Scientist: The target is a DUF7689 domain-containing protein from Paenibacillus, with this sequence: MNPNNRKKIKNGMISVFSAASVFFAVTAYAEQGGYAKPIEFYQSYVRSNVSYEINRNTYTSKYNCLAYVLGVRDYTIWPWGQNNPTSGEMTNVLKQFGYSPINNGSPNNPPKLVTYGTLNNVGHIGKVVEGTNNVTDSKWGAYELVKTYSLSPYTSSPGYGPAVQYYY

The starting binder is a nanobody: EVQLVESGGGLVQPGGSLRLSCAASGFTISKYYMSWVRQAPGKGLEWIGRISTSGSTDYNPSLQSLVTISRDNSKNTLYLQMNSLRAEDTATYYCARRHQGDDLLDYWGQGTTVTVSS

In silico complex, binder last:
């Protein structure tokens, strides 16, 4: 895929609403560096009353959640290795890229980024879609880009957990 | 290149115990957080627990009394010990490796099936 992408064209958005079954596909082992997963896998990570859209064919190991929100597409950014940062440690990184933490978002000043997990264990980050105050867009590790219609869309297990910190 | 192969599943009576193994190749198991996950028939994925690079463990609170995760670095193998098994523990059990830089599992084994029935 060669998105030379003045238009931000996403290849093949799929809208997924609640379904009864969750499966996972082991076919991920056949694809070097990135994995497509069946739609049922994503359902276990997102809360049942939250809509989401998977941008199929965006799976890649070239960049992770943090790289994505910082505009980096050709390497991963996670200075903590296999560990997760505290919210404070994540904030220190995000400040170097010009973001500032906020205590809450509001319609008159919506957040730009949101982190997920706990105060002592932040495992994921997404961005708030421009022009909205409640739609998030994030890269799920080596899997696809996913748009979620909530600021806190994830289950606590197996998902990424609740929103922890917002940034402007 | 990266492979995870679970073994040790089978039929067990309620109240019994079973030890599952996960042999890893293509990477050094102690350099990654590793997890066990299960899926009961017709149900979603349920995370069981993980072992960190330092050897510290963290468990799903609903399963904590039943399970222990360990690893043998010299054999590049992860283990799940399960005790006091119940019919509801019937599932396919997977080991999986954590992605660097996202709290998500990136490589999974094919699974080993445990059936708990009298």
């Amino acid at each position: 895929m060669n998105p030379n992408n003045r238009k931000k064209i996403k290849n093949g958005m799929i809208s997924v609403f609640s379904a009864a079954s969750v499966f996972f596909a082991v076919t991920a082992y056949a694809e070097q560096g990135g994995y497509a997963k069946p739609i049922e896998f994503y359902q276990s990570y997102v809360r049942s009353n939250v809509s989401y859209e998977i941008n199929r064919n965006t799976y890649t190991s070239k960049y992770n959640c943090l790289a994505y929100v910082l505009g980096v597409r050709d390497y991963t950014i996670w200075p903590w290795g296999q560990n997760n940062p505290t919210s404070g440690e994540m904030t220190n990184v995000l400040k170097q890229f010009g973001y500032s933490p906020i205590n809450n978002g509001s319609p008159n000043n919506p957040p730009k980024l949101v982190t997920y997990g706990t105060l002592n264990n932040v495992g994921h980050i997404g961005k708030v879609v421009e022009g909205t105050n409640n739609v998030t867009d994030s890269k799920w590790g080596a899997y696809e880009l996913v748009k979620t219609y909530s600021l806190s869309p994830y289950t606590s297990s197996p998902g990424y957990g609740p929103a922890v910190q917002y940034y402007y | 290149e990266v492979q995870l192969v679970e073994s040790g599943g089978g039929l067990v009576q309620p109240g019994g115990s079973l030890r599952l193994s996960c042999a890893a190749s293509g990477f050094t198991i102690s350099k990654y957080y590793m997890s066990w996950v299960r899926q009961a028939p017709g149900k979603g994925l349920e995370w069981i627990g993980r072992i960190s690079t330092s050897g510290s463990t963290d468990y799903n609170p609903s399963l904590q009394s039943l399970v222990t995760i360990s690893r043998d670095n010299s054999k590049n193998t992860l283990y799940l010990q399960m005790n006091s098994l119940r019919a509801e523990d019937t599932a396919t059990y997977y080991c999986a490796r954590r992605h660097q830089g996202d709290d998500l599992l990136d490589y999974w084994g094919q699974g080993t099936t445990v059936t708990v029935s009298s």

Where on the target does it sit?

Colleague: Against a site made of helices, strands and loops. All structures and binding effects here are computed predictions rather than measurements. Numbering is sequential along each chain, with no antibody scheme.

The target offers an aromatic patch of F41, Y45, W140, Y143 and Y160, and a polar region that includes N64, Q82, N83, N84 and H124. The binder's CDR3 loop reaches both, while its CDR1 and CDR2 loops meet target Q82 and its framework rests against target F41.

Scientist: What does the binder substitution Q100S do?

Colleague: It gives a predicted gain, and this variant becomes the working design. In CDR3, Q100 lies against target G81. Serine instead hydrogen-bonds to target Q82, and the backbone of binder H99 gains a bond to Q82 too. The shorter side chain may place its polar group better for this target loop.

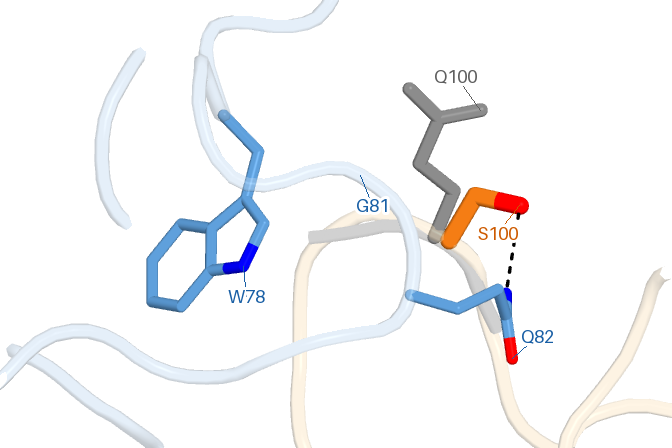
Q100S near target W78, G81 and Q82, with the old side chain gray, the new one orange and target residues blue. These views use one predicted model apiece and draw its polar contacts as dashes; the text counts only contacts that most of the models share.

Scientist: How about D102M, further along CDR3?

Colleague: The calculation strongly disfavors it. Binder D102 hydrogen-bonds to target H124, Y160 and the backbone of G141, while fitting against C65, G141 and Y160. With methionine there is no reliable placement of the binder, plausibly because a longer, nonpolar side chain cannot replace the carboxylate's bonds.

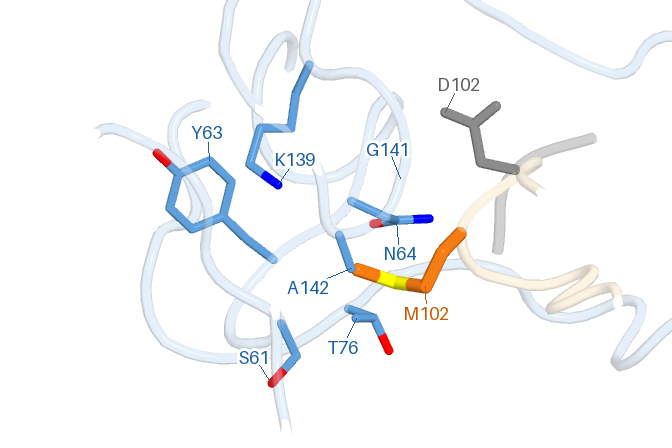
D102M overlaid on the earlier pose, near target N64, K139, G141 and A142.

Scientist: And G101L, next door?

Colleague: That variant is much less likely to bind, by the model. The backbone of binder G101 hydrogen-bonds to target N64, and with leucine the complex becomes uncertain. Glycine takes little room and permits unusual backbone angles, and either property could matter here.

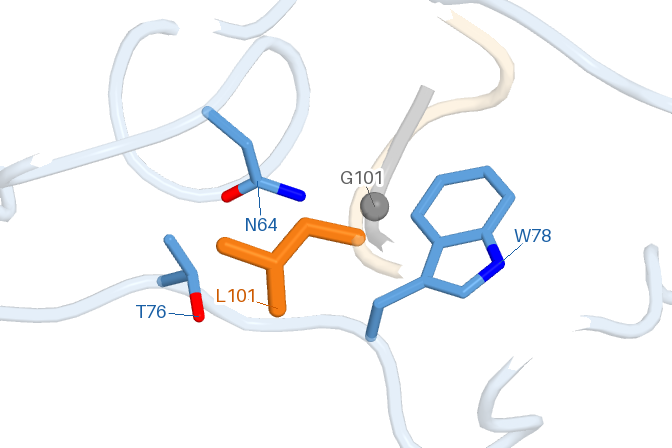
G101L overlaid on the earlier pose, beside target N64, T76 and W78.

Scientist: What happens with K31S/L104I?

Colleague: The pair is predicted to bind more tightly, and both substitutions join Q100S in the working design. Position 31, in CDR1, only grazes target Q82 as lysine or serine. At CDR3 position 104, isoleucine meets the same aromatic patch as leucine, and nearby binder D103 gains packing against target N84. The different branching may suit the patch better, but neither substitution can be credited alone.

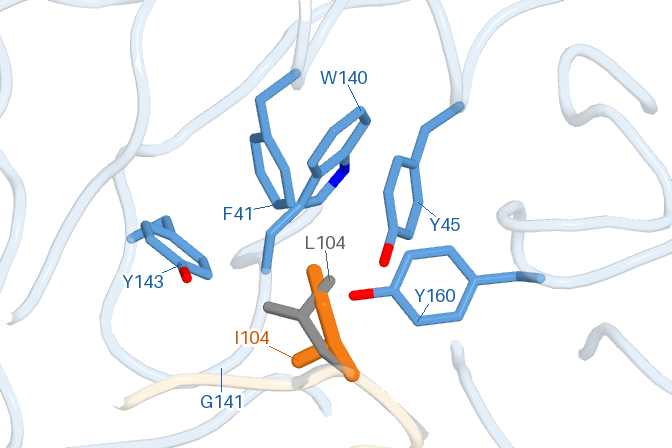
L104I among target F41, Y45, W140, Y143 and Y160.

Scientist: What about D102S/D106Y, both in CDR3?

Colleague: A large predicted loss, with no dependable pose. In the working design, D102 makes its polar network and the D106 backbone bonds to target Y143. Serine may be too short to bridge the partners of D102, and tyrosine adds bulk at 106. Each also removes a negative charge, so their effects cannot be separated.

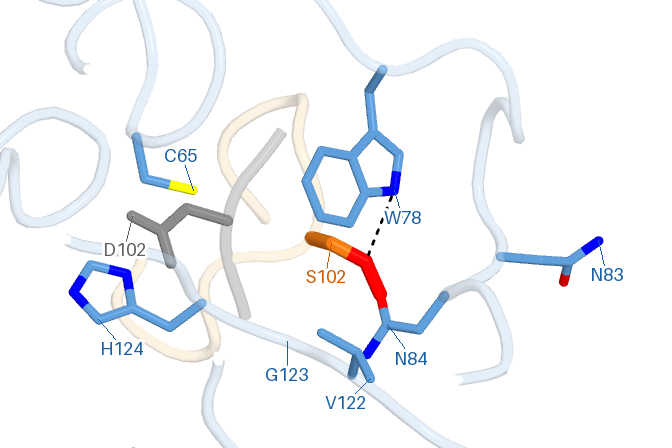
D102S with target C65, N84, G123 and H124.

Scientist: How does I104W fare?

Colleague: It is predicted to bind far more weakly. Isoleucine nestles among the target's aromatic rings, whereas the tryptophan variant finds no convincing placement. Aromatic residues often pack well together, but a rigid double ring is probably too large for this space.

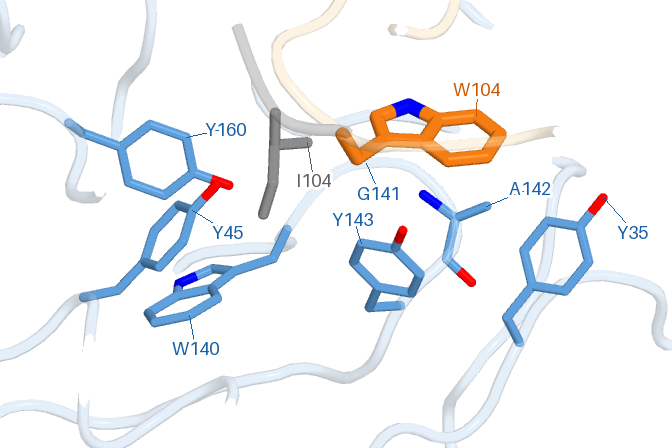
I104W with target Y35, Y45, W140, Y143 and Y160.

Scientist: What does G101R do?

Colleague: It is strongly disfavored by the calculation. Glycine's backbone bond to target N64 gives way to a complex too uncertain to read. Arginine offers hydrogen-bond donors to a polar neighborhood, but its bulk, or the loss of glycine's flexibility, may outweigh that.

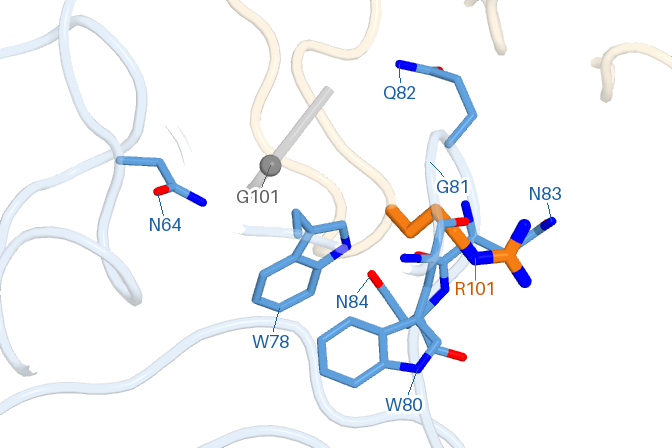
G101R overlaid on the earlier pose, near target N64, W78, Q82 and N84.

Scientist: And S31V/D103E?

Colleague: Binding is much less likely, by the model, and no clear pose emerges. Binder S31 only brushes target Q82. D103, in CDR3, hydrogen-bonds to target N84 and pairs backbone to backbone with G123, packing against both. Glutamate keeps the charge, but its extra length could upset that fit. Valine may contribute as well.

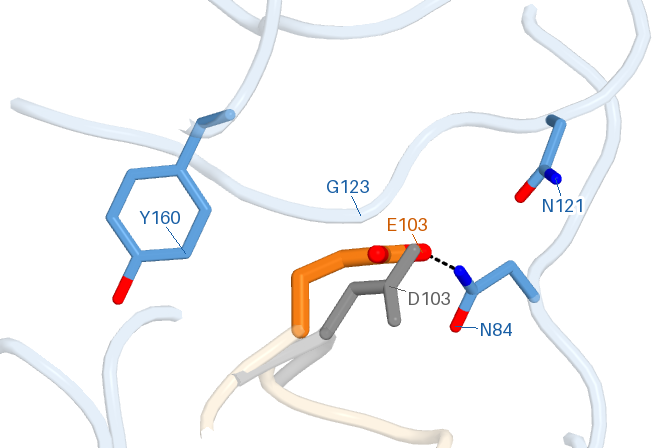
D103E beside target N84, N121, G123 and Y160.

Scientist: What comes of H99R/I104L?

Colleague: The result is a large predicted loss. Binder H99 lies against target G141 and A142 and bonds through its backbone to Q82, while I104 occupies the aromatic patch. The variant has no trustworthy pose. Leucine fits at 104 in the starting design, so suspicion falls on the long, charged arginine, though it is not tested alone.

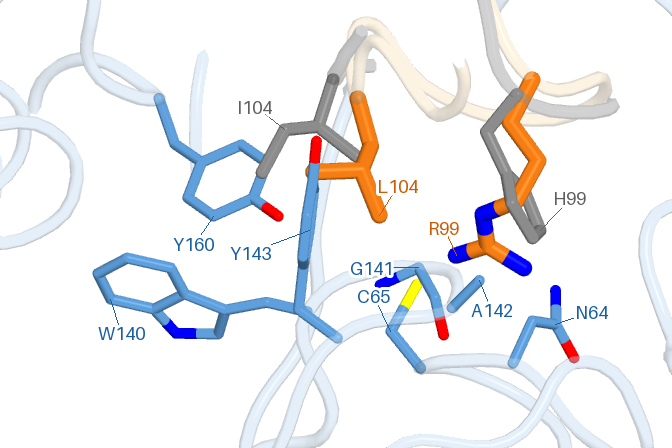
H99R/I104L overlaid on the earlier pose, near target W140, G141, A142 and Y143.

Scientist: How about I104M?

Colleague: The calculation favors it, so the working design now carries S31, S100 and M104. Methionine touches the same target residues as isoleucine: F41, Y45, W140, Y143 and Y160. The pose shifts, with binder D103 trading its packing on target N84 for Y160, and binder D106 losing its backbone bond to Y143. A flexible, unbranched chain with a polarizable sulfur may conform better to the rings, although the contacts alone do not explain the gain.

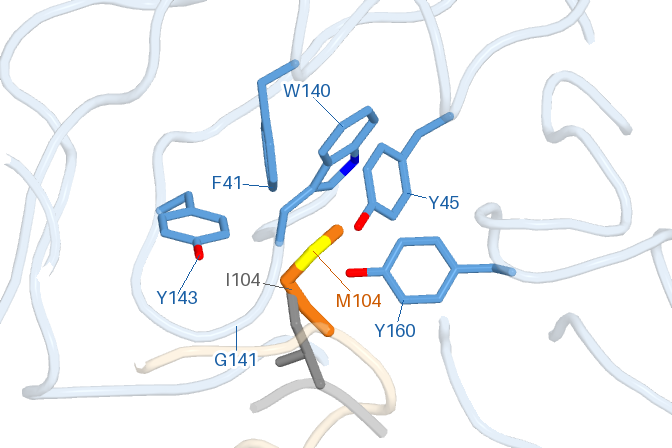
I104M among target F41, Y45, W140, Y143 and Y160.

Scientist: And methionine at another position, G101M?

Colleague: That variant is predicted to bind much more weakly. Where glycine bonds to target N64, methionine leaves the binder without a settled placement. Side-chain flexibility apparently cannot stand in for glycine's small size or backbone freedom.

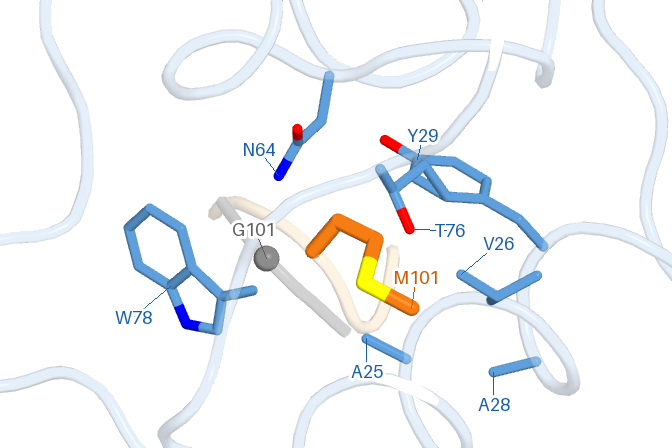
G101M with target V26, Y29, N64 and W78.

Scientist: What happens with G101A/D106E?

Colleague: It is heavily disfavored by the calculation. Alanine keeps the backbone bond to target N64 and adds packing against N64 and W78. E106 makes a backbone bond to target Y143, which D106 only skims. Elsewhere, however, binder Y33 stops packing against target N83, and both S100 and the R98 backbone lose bonds to target Q82. Even a methyl group at 101 may disturb the hold on that target loop, but glutamate's share is unknown. New local contacts can come at the expense of others.

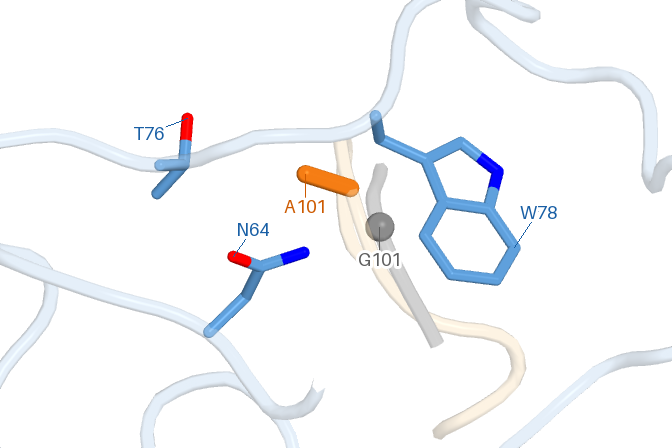
G101A beside target N64, T76 and W78.

Scientist: What about D102H?

Colleague: The model makes binding far less likely and cannot place the binder with confidence. Histidine can form hydrogen bonds, but its bulkier, mostly neutral ring probably cannot reproduce aspartate's links to target H124, Y160 and G141.

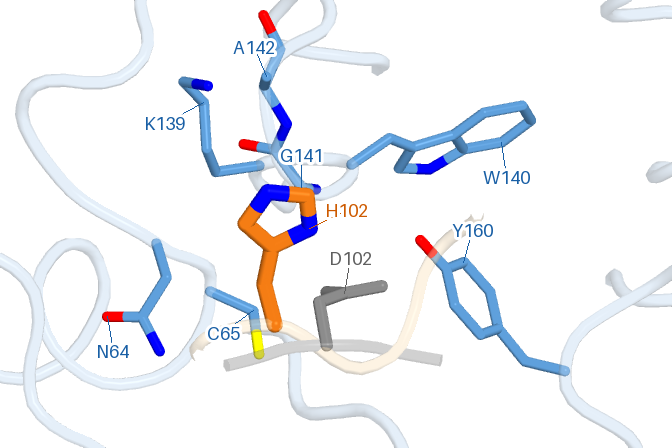
D102H overlaid on the earlier pose, near target C65, G141 and Y160.

Scientist: How does D106M do?

Colleague: It brings a large predicted loss. Binder D106 has only marginal contact with target Y143, yet the methionine variant lacks a reliable pose. The contacts do not explain this. Aspartate might support the shape of CDR3 or supply a useful charge.

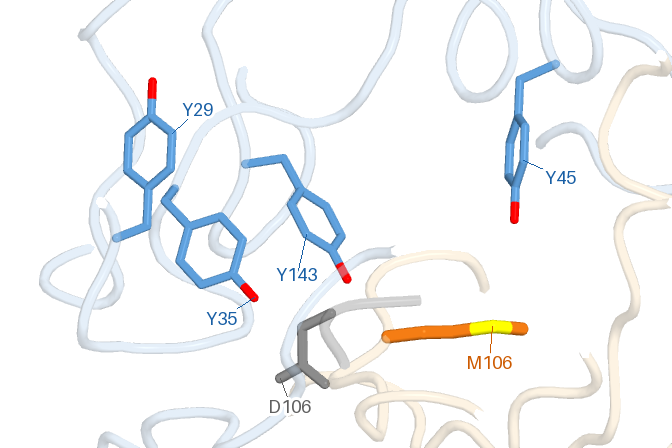
D106M with target Y29, Y35, Y45 and Y143.

Scientist: And D102V/M104Q?

Colleague: Much weaker binding is predicted, and the arrangement of the complex is unresolved. Valine cannot make the side-chain hydrogen bonds of D102, while glutamine brings a polar amide to the aromatic patch that M104 occupies. Either mismatch could be enough.

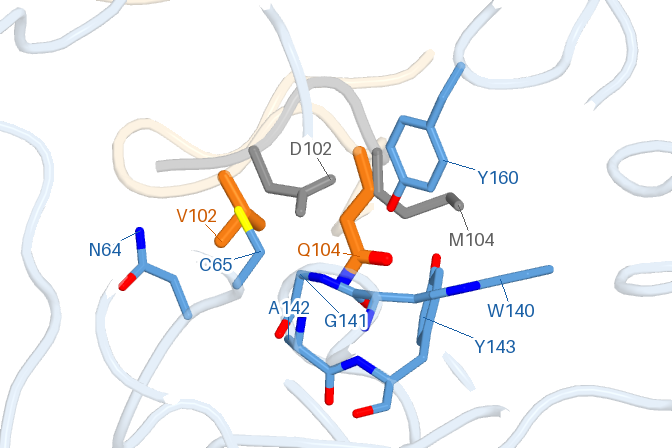
D102V/M104Q overlaid on the earlier pose, near target C65, W140, Y143 and Y160.

Scientist: What does D106Y/Y107I do?

Colleague: The calculation strongly disfavors the pair and gives no credible pose. Binder D106 lightly touches target Y143, and its CDR3 neighbor Y107 rests against target Y29. Isoleucine would give up that aromatic pairing, but the other variants lacking D106 also fare poorly, so the cost of Y107I itself is unclear.

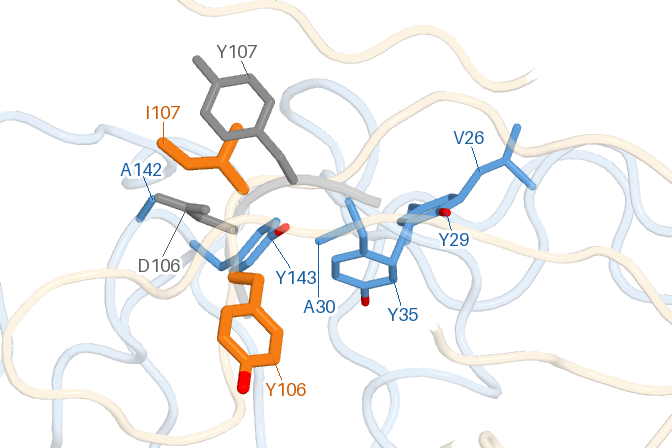
D106Y/Y107I with target V26, Y29, Y35 and Y143.

Scientist: What about R50H, in CDR2?

Colleague: It is a large predicted loss. Arginine just reaches target N121, while histidine has no consistent target contact. The pose shifts, and binder Y33 loses its packing against target N83. So faint a direct contact hardly explains the effect, and R50 may instead help position its neighbors.

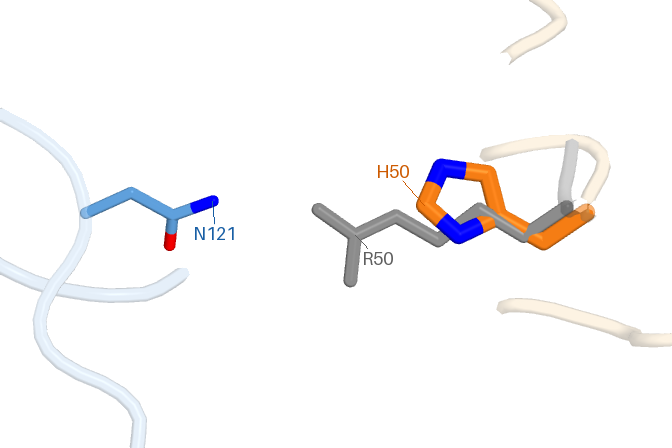
R50H near target N121.

Scientist: Which design comes out best overall?

Colleague: The one carrying K31S/Q100S/L104M relative to the start. It is far more likely to bind than the starting nanobody, by the model, and its interface is predicted with confidence. Its sequence is: EVQLVESGGGLVQPGGSLRLSCAASGFTISSYYMSWVRQAPGKGLEWIGRISTSGSTDYNPSLQSLVTISRDNSKNTLYLQMNSLRAEDTATYYCARRHSGDDMLDYWGQGTTVTVSS

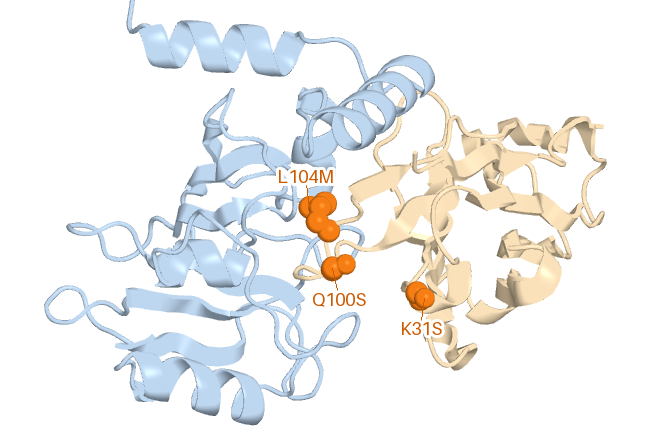
The whole final complex, with the target pale blue, the binder pale orange and the K31S/Q100S/L104M side chains as orange spheres.

Scientist: So what does this target want from a binder?

Colleague: The predictions favor a CDR3 that matches both the polar region and the aromatic patch. On the polar side, that means serine at 100 for target Q82, glycine at 101 beside target N64, and aspartate at 102 for target H124, Y160 and G141. Aspartate probably belongs at 103 too, against target N84 and G123. For the patch, they favor a medium-sized hydrophobic side chain at 104, with methionine the best of those tried.

Around that core, binder Y32, Y33, T53, R98 and H99 hold the target's Q82 loop. Binder Y107 meets target Y29, and framework L45 and W108 cover target F41.

The predictions argue against adding a side chain at 101, replacing the carboxylate at 102 or putting tryptophan at 104. They also favor keeping binder R50 and D106, even though both make little direct contact with the target.